Engineering a nanobody against a MerR family regulator

The target is a MerR family transcriptional regulator from Bacillales, possibly a single domain of the full protein. The site is a mostly helical surface that mixes basic, polar and hydrophobic side chains.

Target sequence: MFRIGDFSKLAQISVRMLRHYDKLALIKPVKIDATTGYRYYEARQLEDVERIRELQSMGFSLKEIKWIFEQSDEKQALFFAL

Starting nanobody sequence: QVQLVESGGGLVQAGGSLRLSCAASGSIFRILEMGWYRQAPGKQRELVAAIDFLGNIEYADSVKGRFTLSRDNAKNTVYLQMNSLKPEDTAVYYCNVQALYLYWGQGTQVTVSS

Modelled complex:
């Protein structure tokens, strides 16, 4: 697991943008330490960052990406370059 | 793919003002955040000010009321107006841009003499 600062470096996404992804329910920390309040992410969530990036490169807004992620797996596949 | 051009740093007396600018160019696609960080010798890089895609601005507590961040979306440029400068503001100031990826400028030195 990675603290938000370390995940930011790995994902090439600012800490501030990761907080936006959390607020939009696009990518949420897998753990928030009850004592320290630190947010933790896991390595598989780098794939979620890349999915967001791919849709952004096609011209979708974050709101549109959120709507896409709310669709079935079959419908989501139609948006990725297959 | 994105180039950042920083300007406006330099040497100034305490109580003086400087204006930093950072222009983003190149393969710019949908800038979501622009801002400034700074790093003094022996210290960690810290946020100074940033503006997001919703127009919300965050300032470090140490600069609130003295520094003003503004953005020109047509030029993909962010400005940092630094007033009432103090010696403790001495640092290398880095522009930061979030587009598809996170980009950093080369840094510009700000030195505040007493």
């Amino acid at each position: 697991m990675f603290r938000i600062g370390d995940f930011s470096k790995l994902a090439q996404i600012s800490v501030r943008m990761l907080r936006h992804y959390d607020k939009l329910a696009l990518i949420k920390p897998v753990k928030i330490d009850a004592t320290t309040g630190y947010r933790y992410y896991e390595a598989r969530q780098l794939e979620d960052v890349e999915r967001i990036r791919e849709l952004q490169s096609m011209g979708f807004s974050l709101k549109e990406i959120k709507w896409i992620f709310e669709q079935s797996d079959e419908k989501q596949a139609l948006f990725f370059a297959l | 793919q994105v180039q950042l051009v920083e300007s406006g740093g330099g040497l100034v007396q305490a109580g003086g003002s400087l204006r930093l600018s950072c222009a983003a160019s190149g393969s710019i696609f949908r800038i979501l955040e622009m801002g400034w960080y700074r790093q003094a010798p022996g210290k960690q890089r810290e946020l100074v000010a940033a503006i997001d895609f919703l127009g919300n601005i965050e300032y470090a507590d140490s600069v609130k009321g003295r520094f003003t961040l503004s953005r020109d979306n047509a030029k993909n440029t962010v400005y940092l107006q630094m007033n009432s400068l103090k010696p403790e503001d001495t640092a290398v100031y880095y522009c930061n841009v979030q587009a598809l990826y996170l980009y950093w400028g080369q840094g510009t030195q700000v030195t505040v003499s007493s």

Residues are numbered sequentially along each chain, not by an antibody convention. All structures and binding outcomes here are computer predictions, not measurements.

In the starting model, nanobody residues E33, A50 and E58 gather around target R16, while L32, D52 and F53 cover target M17, H20 and L62. The nanobody's CDR3 loop reaches from target Q12 and S14 to R53, Q56 and S57. Each candidate is built from and compared with the reference, the best design so far, which is initially the starting nanobody.

The first candidate, Y101S, replaces a CDR3 tyrosine that rests against target Q12 and R53. The result is a large predicted loss. No reliable binding pose emerges, probably because serine is too small to cover the surface that the ring occupies.

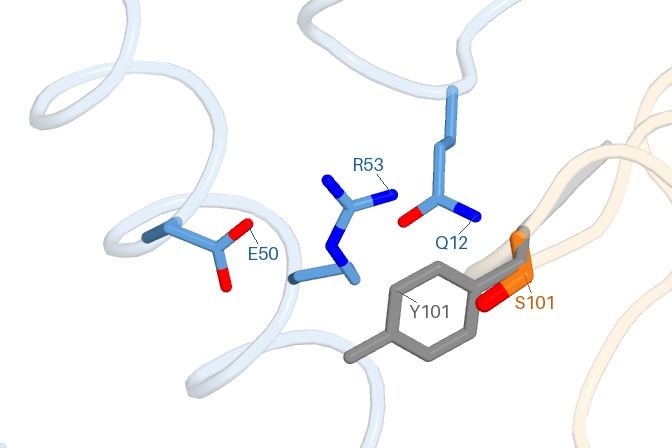
Y101S is overlaid on the reference pose, with the old side chain in gray, the new one in orange, and target Q12, E50 and R53 in blue. The close-ups each come from a single predicted structure, whose polar contacts are dashed; a bond that most other predictions lack is treated as absent in the text.

F29Y adds a hydroxyl to a CDR1 phenylalanine that touches target Q56 and S57. This candidate scores below the reference. Its placement is uncertain, so no particular contact explains the loss.

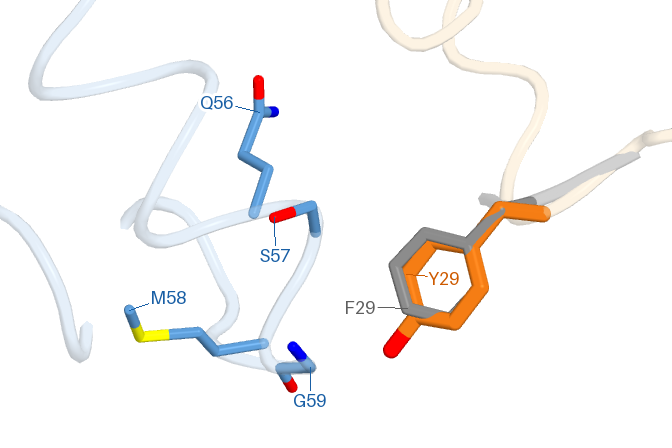
F29Y is shown beside target Q56, S57, M58 and G59.

I28V shortens a CDR1 residue with no persistent target contact. The replacement is predicted to be roughly neutral and is not kept. V28 also makes no steady contact, and nanobody R30 loses its hydrogen bond to the backbone of target F60, which suggests that this bond contributes little.

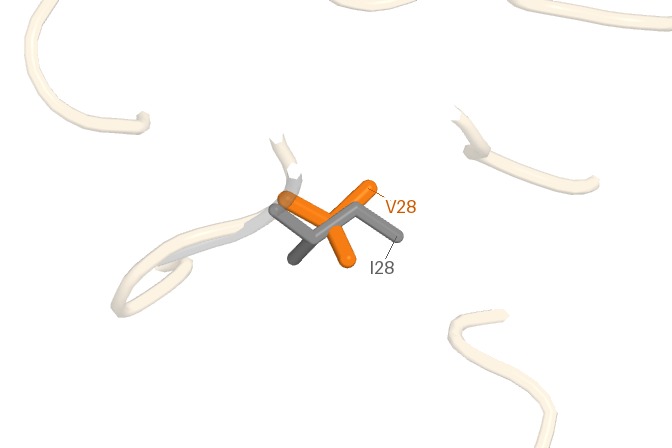
I28V is shown with no target residue close enough to draw.

E58Y replaces a CDR2 glutamate that lies against target R16 and forms a salt bridge with it. The candidate underperforms badly in silico and cannot be placed with confidence. A neutral ring probably fails to make up for the lost charge pair.

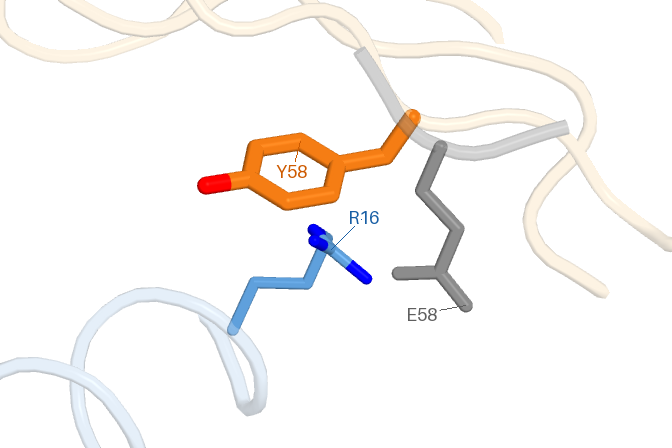
E58Y is shown with target R16.

A99D introduces a carboxylate at a CDR3 alanine that has no steady contact with the target. It gives a predicted gain and becomes the reference. D99 makes no steady contact either, and nanobody R30 loses its hydrogen bonds to the backbone of target G59 and F60. The contacts do not explain the gain, although an effect on loop shape or a longer-range attraction to the target's arginines is possible.

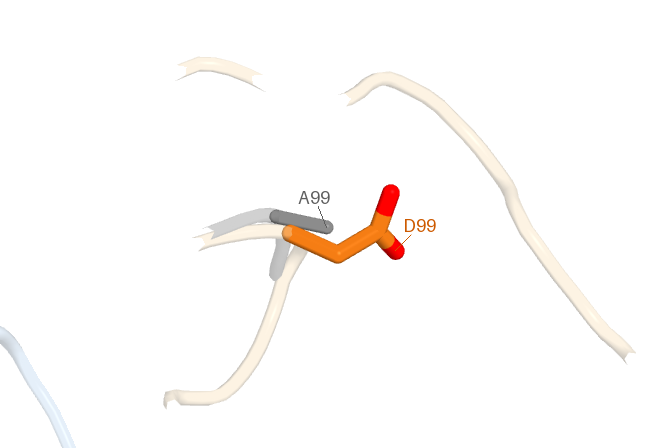
A99D is shown with no target residue in drawing range.

With A99D carried forward, F29G removes the CDR1 ring that meets target Q56 and S57. It scores far below the reference and yields no dependable pose. Glycine offers no side chain for packing and may also loosen the loop.

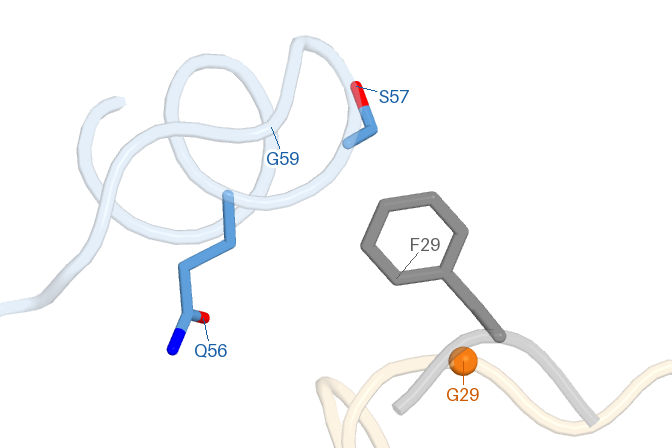
F29G is overlaid on the reference pose near target Q56, S57 and G59.

L100P alters a CDR3 leucine that contacts target R53, Q56 and S57 and hydrogen bonds to R53 through its own backbone. It is predicted to be strongly deleterious. The binding mode becomes uncertain, perhaps because proline both removes the leucine's packing and constrains a backbone that takes part in the interface.

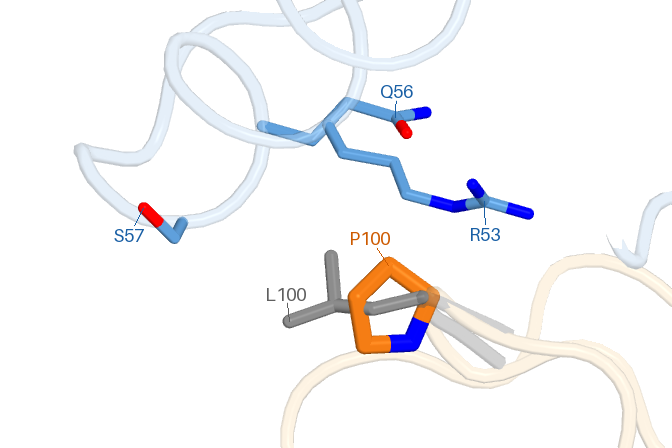
L100P is shown with target R53, Q56 and S57.

A50Y enlarges a CDR2 alanine that sits against target R16. A large predicted loss follows, with no well-defined pose. Tyrosine may crowd the space where the arginine meets nanobody E33 and E58.

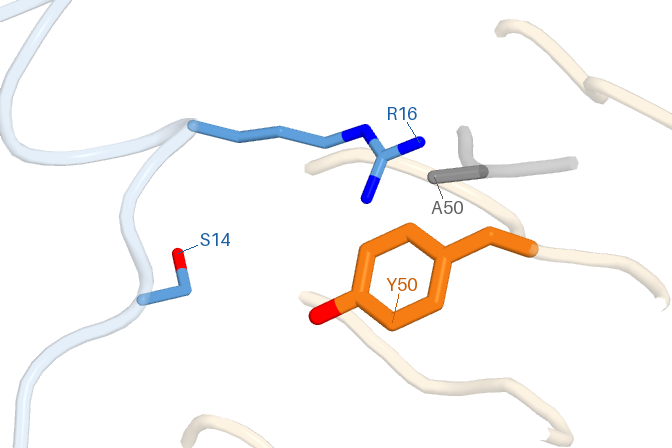
A50Y is shown beside target S14 and R16.

E58W puts tryptophan in place of the CDR2 glutamate paired with target R16. The candidate scores far below the reference. W58 still touches the arginine, and nanobody L47 gains contact with it as A50 loses contact, but position 58 no longer supplies a salt bridge. Aromatic packing appears to be a poor substitute for charge here.

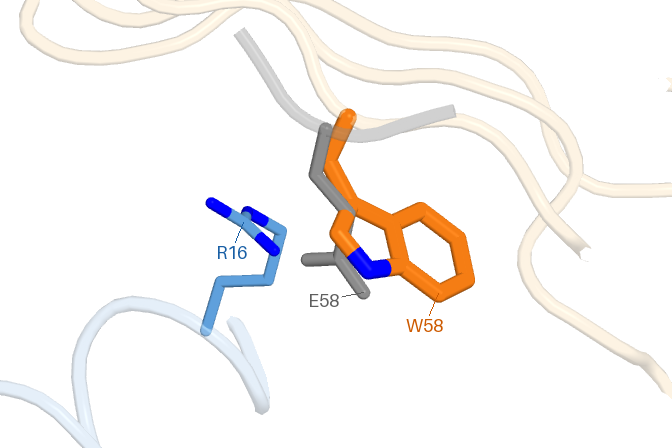
E58W is shown next to target R16.

Q98Y replaces a CDR3 glutamine that lies against target I13 and M17 and hydrogen bonds to the backbone of target S14. The predicted loss is large, and the model finds no convincing pose. A rigid, bulky tyrosine probably cannot reproduce the amide's fit and hydrogen bond.

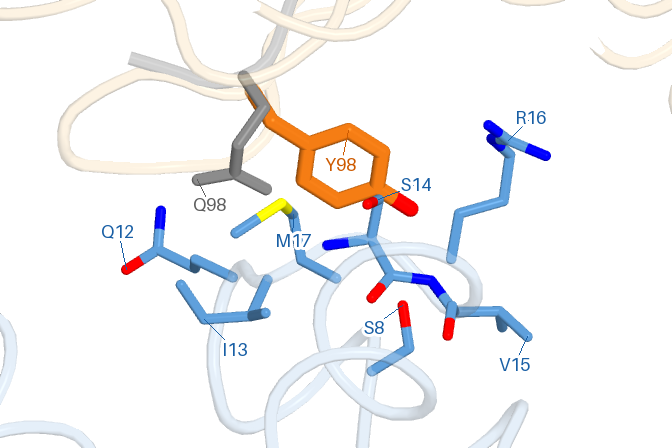
Q98Y is overlaid on the reference pose among target residues including I13, S14 and M17.

F29Y is now made in the A99D background, where F29 still touches target Q56 and S57. It outperforms the reference in silico, so F29Y/A99D becomes the new reference. Y29 keeps only the S57 contact. Elsewhere, nanobody L32 reaches target L62, and nanobody D52 regains the packing and hydrogen bond with target H20 seen in the starting model, while nanobody L102 stops packing against target Q12. The gain may come from this adjusted seating. Since the same replacement gives a predicted loss without A99D, its effect appears to depend on the surrounding sequence.

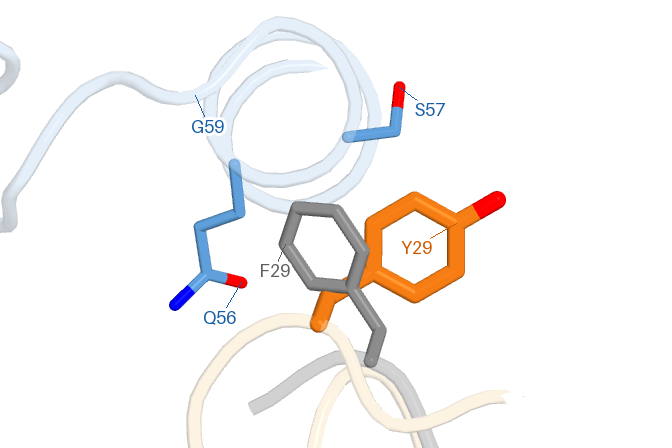
F29Y is shown near target Q56, S57 and G59.

Y29K exchanges that tyrosine, which rests on target S57, for lysine. It is predicted to be highly deleterious. Yet K29 touches target Q56 and S57 and hydrogen bonds to the S57 backbone, so the contacts do not account for the loss. A ring may support the loop better, or a positive charge may be unwelcome near this basic site.

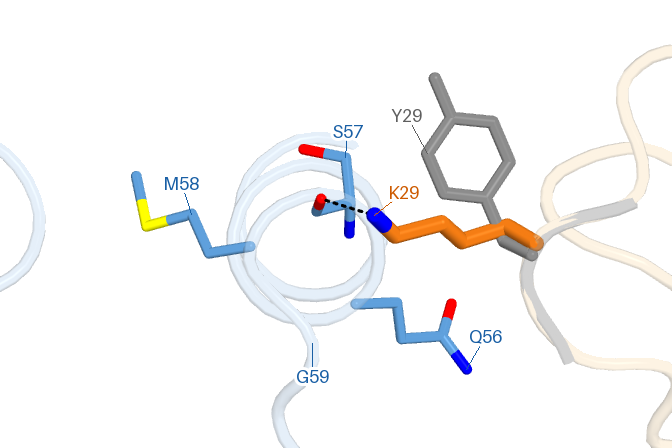
Y29K is shown with target Q56, S57, M58 and G59.

L100H places histidine where the CDR3 leucine meets target R53, Q56 and S57 and makes its backbone hydrogen bond to R53. The candidate underperforms by a wide margin in silico, and its pose is unresolved. As with proline, the likely cost is the loss of leucine's branched, nonpolar shape.

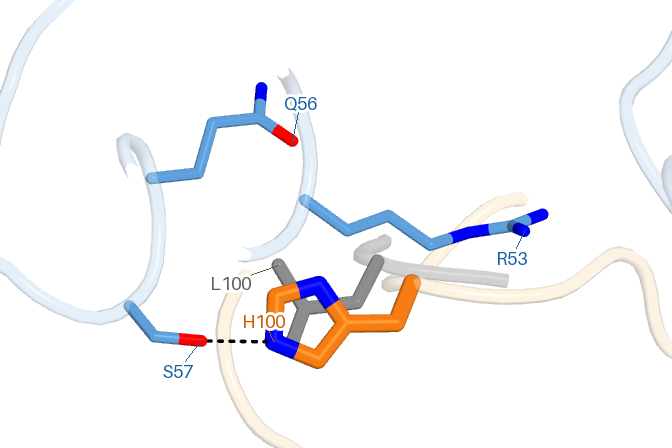
L100H is shown beside target R53, Q56 and S57.

A50Y, this time added to F29Y/A99D, replaces the alanine that touches target R16. It scores far below the reference. Y50 contacts R16, nanobody Y37 hydrogen bonds to it, and nanobody E33 reaches target M17. However, E33 loses its salt bridge to R16, nanobody D52 its hydrogen bond to target H20, and nanobody L32 its contact with target L62. The ring seems to displace better interactions than it creates, consistent with crowding in both backgrounds.

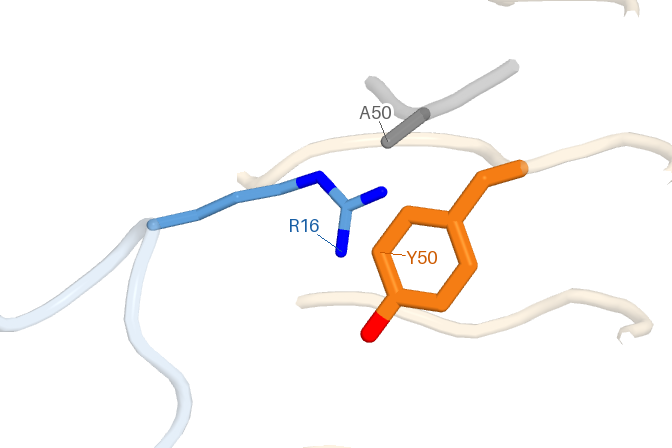
A50Y is shown with target R16.

E58L substitutes a nonpolar side chain of similar size for the glutamate that bridges to target R16. The outcome is a large predicted loss. L58 only grazes the arginine, which instead forms a salt bridge with nanobody D52 and a hydrogen bond with the backbone of nanobody A50. Meanwhile, D52 no longer packs against target H20, nor nanobody L32 against target L62. Together with the tyrosine and tryptophan results, this points to a need for the carboxylate at position 58.

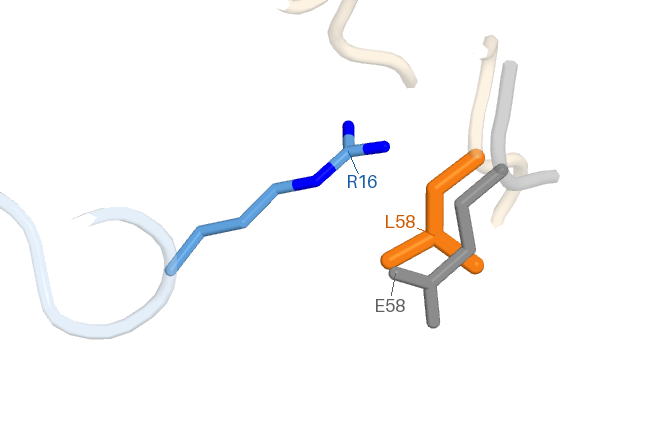
E58L is shown next to target R16.

L102G removes a CDR3 side chain that touches target I13 and S14, at a residue whose backbone hydrogen bonds to that of target Q12. The replacement is predicted to be strongly deleterious and leaves no trustworthy pose. Glycine sacrifices the packing and may make the backbone too flexible to hold its pairing.

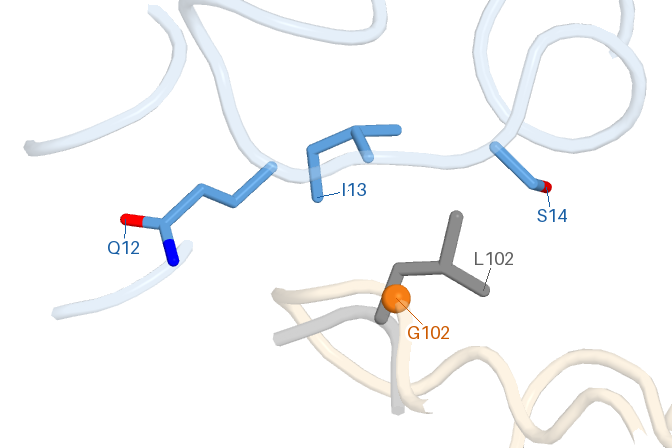
L102G is overlaid on the reference pose with target Q12, I13 and S14.

The best design overall is F29Y/A99D, which scores far above the starting nanobody and has a confidently predicted interface.

Final sequence: QVQLVESGGGLVQAGGSLRLSCAASGSIYRILEMGWYRQAPGKQRELVAAIDFLGNIEYADSVKGRFTLSRDNAKNTVYLQMNSLKPEDTAVYYCNVQDLYLYWGQGTQVTVSS

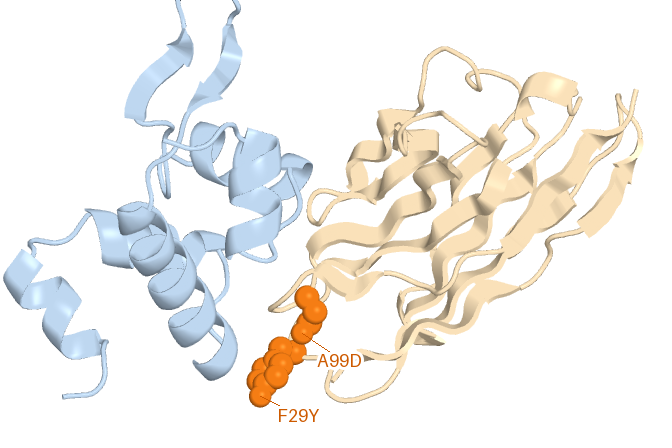
The final complex is shown with the target in pale blue, the nanobody in pale orange, and the side chains changed by F29Y/A99D as orange spheres.

For this target, the predictions favor a binder that holds target R16 between two glutamates, E33 and E58, with a small residue at binder position 50 to leave room. In CDR3 they favor glutamine at 98 to bond with the target backbone, leucines at 100 and 102 to combine packing with backbone hydrogen bonds, and tyrosine at 101 against target Q12 and R53. Binder L32, D52 and F53 cover target M17, H20 and L62, although no replacement tests them directly. Aspartate is preferred to alanine at binder position 99, and position 29 does best with an aromatic ring, with tyrosine ahead of phenylalanine once D99 is present. The predictions argue against neutralizing position 58, adding bulk at 50 or 98, putting proline or histidine at 100 or lysine at 29, and trimming the side chains at 29, 101 or 102.